An antibody Fv against an Actinomycetota transcriptional repressor

The starting design was an antibody Fv that sat across helices, loops and a neighboring strand of its target, a transcriptional repressor from Actinomycetota.

Target sequence: MSLDLLEDRLREHGYRVTTQRRAVFDAVAGLGHGTHEEILRHAQTVDASLNLSTVYRNLEVLEEIGLVRHAHLGHGSPTYHLADHHRHLHLVCSKCKEVLEVSVDTANPLVDELKTSHGFAVDIDHFAIQGLCSKCQS

Starting design: VH: EVQLVESGGGLVQPGGSLKLSCAASGFTFSDYNINWVRQAPGKGLEWVARILSKEDGSDTYYADSVKDRFTISRDDSKNTAYLQMNNLKTEDTAVYYCARYSVSGGSGFAYWGQGTLVTVSS VL: QTVVTQEPSLTVSPGGTVTLTCGSSTGAVTEGNNANWVQQKPGQAPRGLIGSTSYRFSGTPARFSGSLLGGKAALTLSGVQPEDEAEYYCLLTVGALYVFGGGTKLTVL

Backbone model:
């Protein structure tokens, strides 16, 4: 038995359940992180009639109801991911540009120290750490 | 570039009626939800009503304070939303704003009109 | 009946840091509440600043940041400027409805 969170959340917020909206949601889920164009290409495998404006409109609804969020992982178009995706700290290799995702819990000691010692609230959603991955350290 | 222009405000007696318009430009109107938000003199913002996009059937939702007295509607061929206000009360005196959600990168009230004043007074 | 609560007023010195909060009477504020922050200066229409909890709209200065903090939505201004003196409204999505907070009057002295 599966729980249809999408359908329940859409109806709770007064929105209609449509096949195109399902296709956009499933594309976000399948990609992990996707731009509008990536989401479009993925969703078109299910509904070839989708266009970019439909993707854009449906992502706005999905963000409003709290199922999808966007992020900027670098310089470029925003990417979209599931809101219940585990929040991650992004480690970006300055040399090869590989992005590693680690649990935000890894940052807890730092975040707690900045809060307690400096009154600083870290914005973990806009926080990435630049460094060198193990391959690029050689 | 996105513009929302409210009109139709004025002075009306309690129990009267008034119809507000929100003329939109700079975007594909039928694709977006439209909202009315009001602000009584010296008070905060209060959400009043919303009408969903054409894709969502232009379904309507209201704050309890105006339910059964106000009707939001849209004419996508004219790029215009409306707020029909019936059985007006002195408590309905406010500046009425039309607002739309952002299209780029977030859900929220990014675009606001300049407002139209409705005064309900005997 | 969800009530959204904000501090009635806050004061901050120019260059200082201040955090405005936004609580819900029905429980902790989550991402599903799609917290918005709206600025209004006297005699002006409201201006959207932040949506989706933390997303700055185009034109919102980088000194404004949004987050969830201690079960509330939070707006943090770092390096406050005199022109930031305004009223700030929080908005939460609750089902098919929206609910504004009472607003916080920010004074820059």
């Amino acid at each position: 038995m599966s729980l249809d969170l999408l359908e329940d959340r859409l109806r709770e917020h007064g929105y209609r359940v449509t096949t195109q909206r399902r296709a956009v949601f499933d594309a976000v889920a399948g990609l992990g992180h996707g731009t509008h164009e990536e989401i479009l290409r993925h969703a078109q495998t299910v509904d070839a009639s989708l266009n970019l404006s439909t993707v854009y409109r449906n992502l706005e609804v999905l963000e409003e109801i709290g199922l999808v969020r966007h992020a900027h992982l670098g310089h470029g178009s925003p990417t979209y991911h599931l809101a219940d995706h585990h929040r991650h700290l992004h480690l970006v290799c300055s040399k090869c540009k590989e992005v590693l995702e680690v649990s935000v819990d890894t940052a807890n000691p730092l975040v707690d120290e900045l809060k307690t010692s400096h009154g600083f609230a870290v914005d973990i959603d806009h926080f990435a750490i630049q460094g060198l991955c193990s391959k690029c350290q050689s | 570039e996105v513009q929302l222009v409210e009109s139709g405000g004025g002075l009306v007696q309690p129990g009267g009626s008034l119809k507000l318009s929100c003329a939109a430009s700079g975007f594909t109107f039928s694709d977006y939800n439209i909202n009315w938000v009001r602000q009584a003199p010296g008070k905060g913002l209060e959400w009043v009503a919303r009408i969903l996009s054409k894709e969502d059937g232009s379904d309507t939702y209201y704050a309890d304070s105006v339910k059964d007295r106000f009707t939001i509607s849209r004419d996508d061929s004219k790029n215009t939303a409306y707020l029909q206000m019936n059985n007006l009360k002195t408590e309905d005196t406010a500046v009425y704003y039309c607002a739309r959600y952002s299209v780029s990168g977030g859900s929220g009230f990014a675009y606001w009109g300049q407002g139209t004043l409705v005064t309900v007074s005997s | 009946q969800t009530v959204v609560t904000q501090e009635p007023s806050l004061t901050v010195s120019p260059g200082g840091t201040v955090t405005l909060t936004c609580g819900s009477s029905t429980g902790a504020v989550t991402e599903g509440n799609n917290a918005n922050w709206v600025q209004q200066k006297p005699g002006q229409a409201p201006r959207g600043l932040i949506g989706s909890t933390s997303y700055r709209f185009s034109g919102t200065p980088a000194r404004f940041s949004g987050s969830l903090l201690g079960g509330k939505a939070a707006l943090t201004l770092s390096g406050v400027q005199p022109e930031d003196e305004a009223e700030y409204y929080c908005l939460l999505t609750v089902g098919a409805l929206y609910v504004f907070g009472g607003g916080t009057k920010l004074t820059v002295l």

Antibody residues carry H: or L: for the heavy or light chain and are numbered sequentially along each; unprefixed residues are the target's. Acidic heavy-chain side chains paired with Arg16, Arg21 and Arg57, while H:Leu52 lay against Tyr15. H:Arg50 formed a salt bridge to Glu64, which H:Tyr101 and L:Tyr98 flanked, and the light chain also reached Arg69 and His70. All structures and binding changes described here were computed, and none was confirmed by experiment.

The first variant, H:S107T, was predicted to bind about as well as the parent sequence, meaning the best design so far, and was set aside. The CDR-H3 serine had hydrogen-bonded to the backbone of Glu60 and Glu64, whereas threonine only grazed Glu63. A new hydrogen bond from L:Tyr55 to His70 may have compensated.

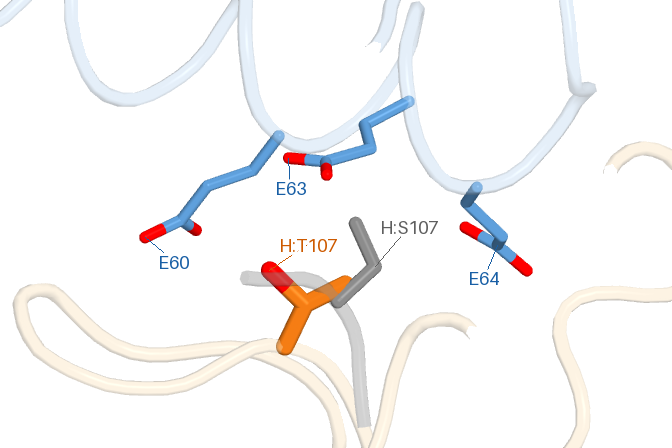
H:S107T is shown with the old side chain in gray, the new one in orange, and target residues Glu60, Glu63 and Glu64 in blue. In every panel, a dashed line is a polar contact in that particular model; the description keeps to bonds found in a majority of the models.

L:T93I, in CDR-L3, left predicted binding essentially unchanged. Isoleucine rested against Glu64, which threonine had only brushed, and L:Asn34 gained hydrogen bonds to the target backbone. The added contacts brought no clear benefit, and the replacement was dropped.

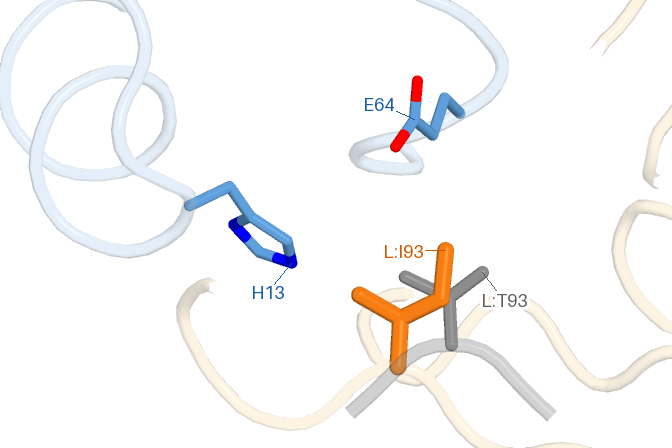
L:T93I is shown with target residues His13 and Glu64.

H:L52R/H:G105F/H:G106Y/L:G32L was predicted to bind worse and was discarded. It could not be placed reliably on the target, so its contacts were unknown. It removed the leucine beside Tyr15 and put bulky side chains on three interface glycines, which may have crowded the site or distorted the loops.

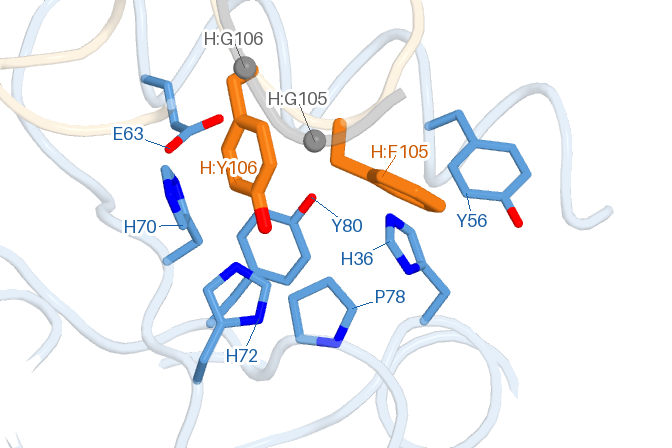
H:G105F/H:G106Y is shown with target residues including Tyr56, Glu63 and His70.

With H:S102A/L:E31D, predicted binding stayed level, and the parent sequence stood. Alanine settled against Glu60, while the shorter aspartate preserved glutamate's salt bridge to Arg69, suggesting that either acid could reach that partner.

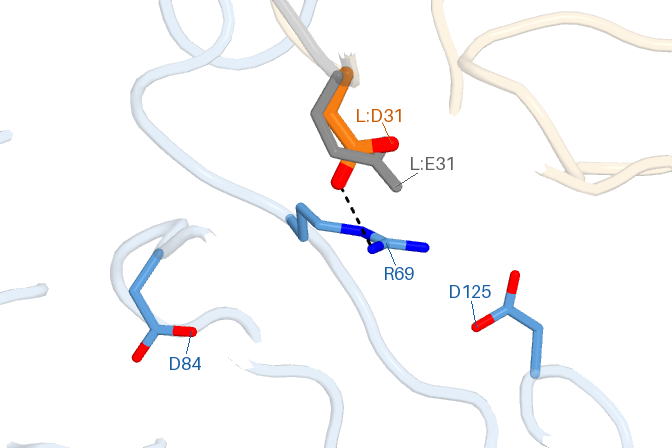
L:E31D is shown with target residues Arg69, Asp84 and Asp125.

H:G105Q/L:Y55D was predicted to bind much like the parent sequence and was not kept. His70 lost its hydrogen bond from the glycine backbone and its packing with the tyrosine. Glutamine found no lasting partner, and aspartate lay near the like charge of Glu63. The contacts did not explain why this was tolerated.

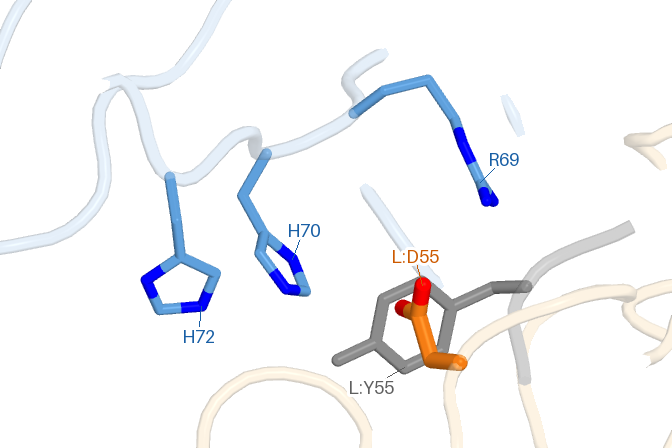
L:Y55D is shown with target residues Arg69, His70 and His72.

H:S53D/L:T53I was predicted to bind better and became the parent sequence. Neither original residue had engaged the target steadily. Isoleucine now lay against Arg69, whose long side chain offers nonpolar surface, and aspartate brought a complementary charge to the edge of Arg57. Either could have outweighed the loss of the hydrogen bond from H:Ser107 to the Glu64 backbone.

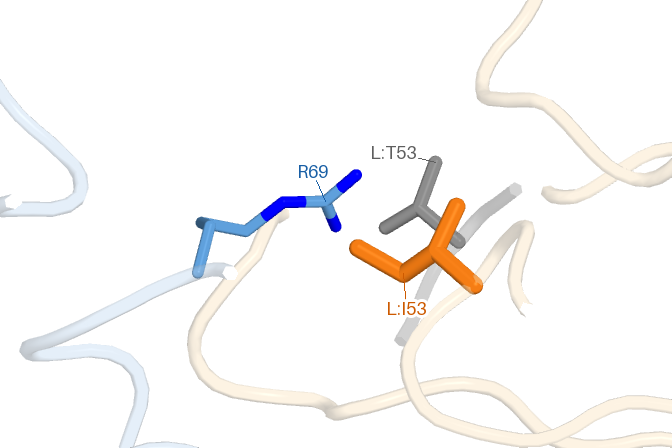
L:T53I is shown with target residue Arg69.

The next variant, H:A110S/L:T93S, was predicted to bind worse and was left behind. H:Ser110 had no stable target contact, like the alanine before it, and L:Ser93 skimmed His13 and Glu64 as threonine had. L:Ile53 lost its packing with Arg69, hinting at an indirect effect, but the cause remained unclear.

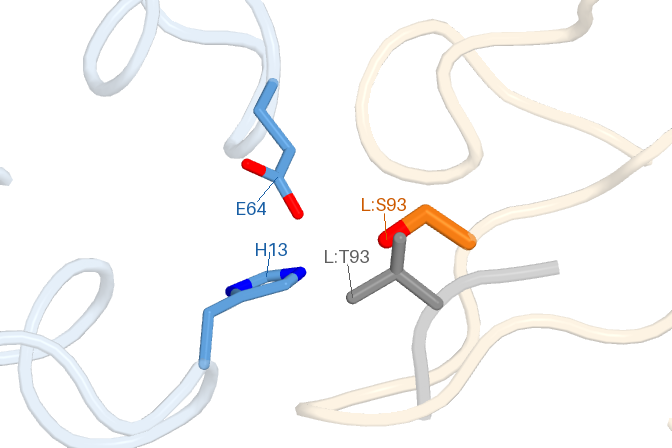
L:T93S is shown with target residues His13 and Glu64.

H:S107P was predicted to bind better and was carried forward. In the parent sequence, serine had leaned only on Glu63; proline fitted against Glu60, Glu63 and Glu64. Its ring probably suited this helical surface and may also have stiffened CDR-H3. L:Tyr55 gained hydrogen bonds to Arg69 and the His70 backbone, although H:Arg50 lost its bond to Tyr15.

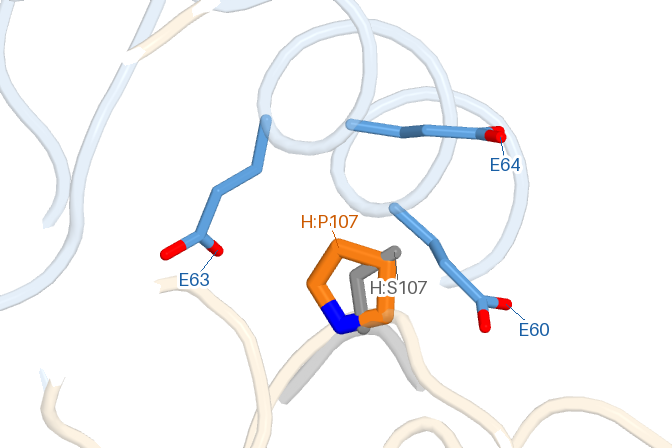
H:S107P is shown with target residues Glu60, Glu63 and Glu64.

H:R50L/L:I53V was predicted to bind far worse, gave no dependable model of the complex, and was rejected. Leucine could supply neither arginine's salt bridge to Glu64 nor its hydrogen bond to the His13 backbone. Because L:Ile53 by then only grazed Arg69, losing the arginine was the likelier cause, though it was not tested alone.

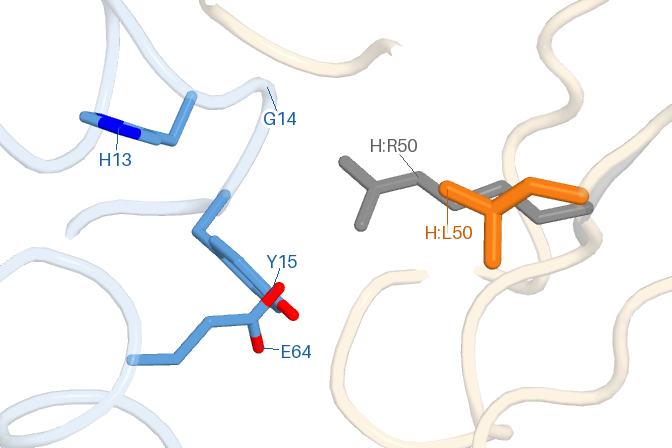
H:R50L is shown with target residues His13, Gly14, Tyr15 and Glu64.

For H:D53S/H:Y101K/H:S102G/L:Y55H, the prediction showed little change, so the parent sequence remained. Lysine formed a salt bridge to Glu64 in place of tyrosine's hydrogen bond and packing, and the glycine backbone bonded to Glu60. However, serine gave up the salt bridge that H:Asp53 had by then made with Arg57, and histidine held His70 but not Arg69. Gains and losses plausibly cancelled.

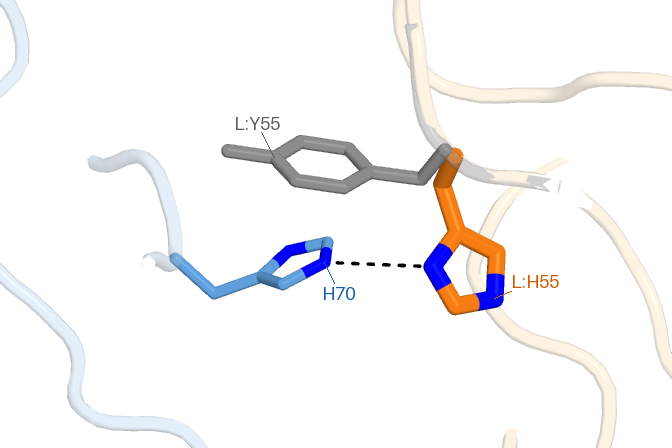
L:Y55H is shown with target residue His70, the old binder overlaid on the new pose.

L:S52W/L:I53S was predicted to bind far worse and was abandoned. No trustworthy bound arrangement emerged. L:Ser52 had nestled against Glu63, hydrogen-bonding to it and, through its backbone, to Arg69. Tryptophan was probably too large for that space, although the accompanying loss of isoleucine may have contributed.

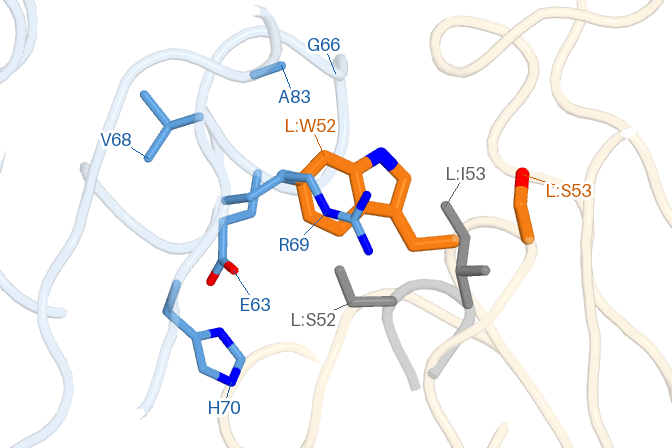
L:S52W/L:I53S is shown with target residues including Glu63, Arg69 and His70.

The variant H:Y101H/H:P107R/L:E31N/L:Y55L was predicted to bind far worse and was not retained. Its position on the target was uncertain. It exchanged the compact proline for a long, charged side chain and removed tyrosines that had engaged Glu64, Arg69 and His70. Disturbing these neighboring patches together may have been too much, but no single replacement could be blamed.

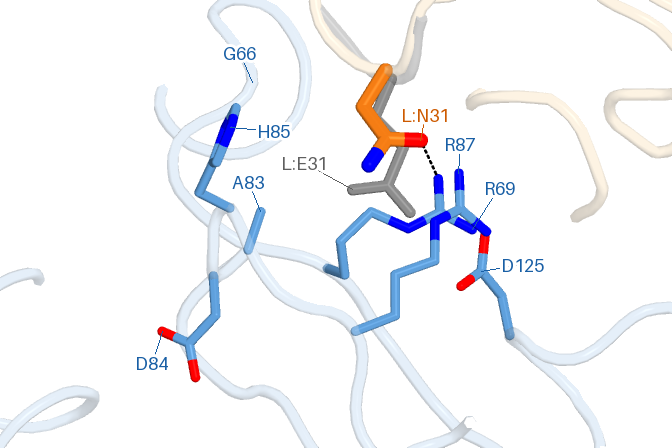
L:E31N is shown with target residues including Gly66, Arg69 and Asp84.

L:G32A/L:Y98K was predicted to bind better and became the new parent sequence. Lysine turned tyrosine's hydrogen bond to Glu64 into a salt bridge, joining H:Arg50 at that carboxylate. Alanine lightly touched Arg9, His13 and nearby residues, without glycine's backbone hydrogen bond to His13. Charge pairing was a plausible explanation, but the replacements were not separated.

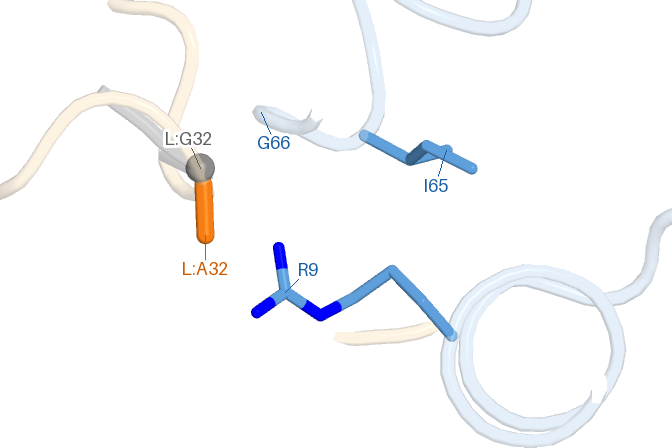
L:G32A is shown with target residues Arg9, Ile65 and Gly66, the old binder overlaid on the new pose.

H:E55D/H:G57D/H:Y101F/H:S104G was predicted to bind better and was adopted. H:Asp55 kept the salt bridge to Arg57 and bonded to Arg16 through its backbone. H:Asp57 packed and paired with Arg16, which glycine had scarcely reached. Phenylalanine lost tyrosine's contacts with Glu60 and Glu64, H:Gly104 just reached Glu60, and H:Asp53 lost its salt bridge. Closer engagement of Arg16 may have outweighed these losses, though the gain belonged to the set as a whole.

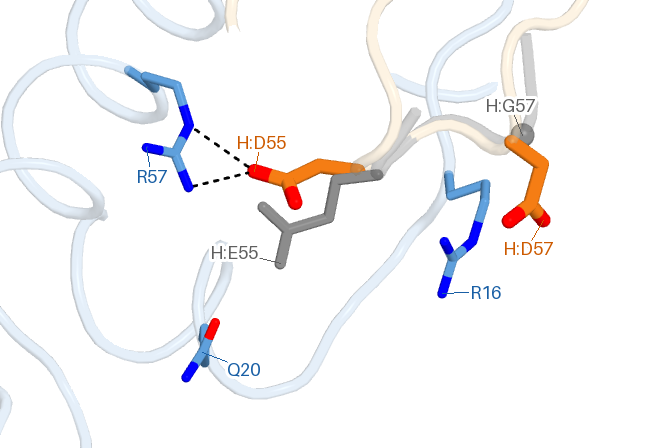
H:E55D/H:G57D is shown with target residues Arg16, Gln20 and Arg57.

This last variant was the best overall and was predicted to bind far better than the starting design, with a confidently modelled interface. It carried H:S53D/H:E55D/H:G57D/H:Y101F/H:S104G/H:S107P and L:G32A/L:T53I/L:Y98K.

Final design: VH: EVQLVESGGGLVQPGGSLKLSCAASGFTFSDYNINWVRQAPGKGLEWVARILDKDDDSDTYYADSVKDRFTISRDDSKNTAYLQMNNLKTEDTAVYYCARFSVGGGPGFAYWGQGTLVTVSS VL: QTVVTQEPSLTVSPGGTVTLTCGSSTGAVTEANNANWVQQKPGQAPRGLIGSISYRFSGTPARFSGSLLGGKAALTLSGVQPEDEAEYYCLLTVGALKVFGGGTKLTVL

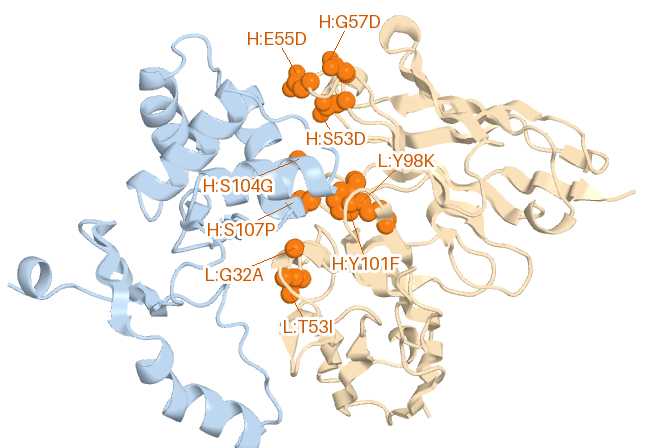
The final complex is shown with the target in pale blue, the binder in pale orange, and side chains that differ from the start as orange spheres.

The predictions favored a binder that matched the target's charges patch by patch. Aspartates at H:31, H:55, H:56 and H:57 faced Arg16, Arg21 and Arg57, while H:Arg50 and L:Lys98 met Glu64. Nonpolar and aromatic packing came from H:Leu52 on Tyr15, L:Ile53 on Arg69 and L:Tyr55 on His70, with the small, polar L:Ser52 beside Glu63. Proline at H:107 was the only replacement predicted to help on its own; its packing was no longer evident in the final model, so loop shape may have mattered. H:101 and L:55 accepted quite different side chains in some combinations. The changes to avoid, each seen only alongside others, were removing H:Arg50, placing arginine at H:52 or H:107, introducing serine at H:110 and L:93, and adding large hydrophobic side chains at L:32, L:52, H:105 or H:106.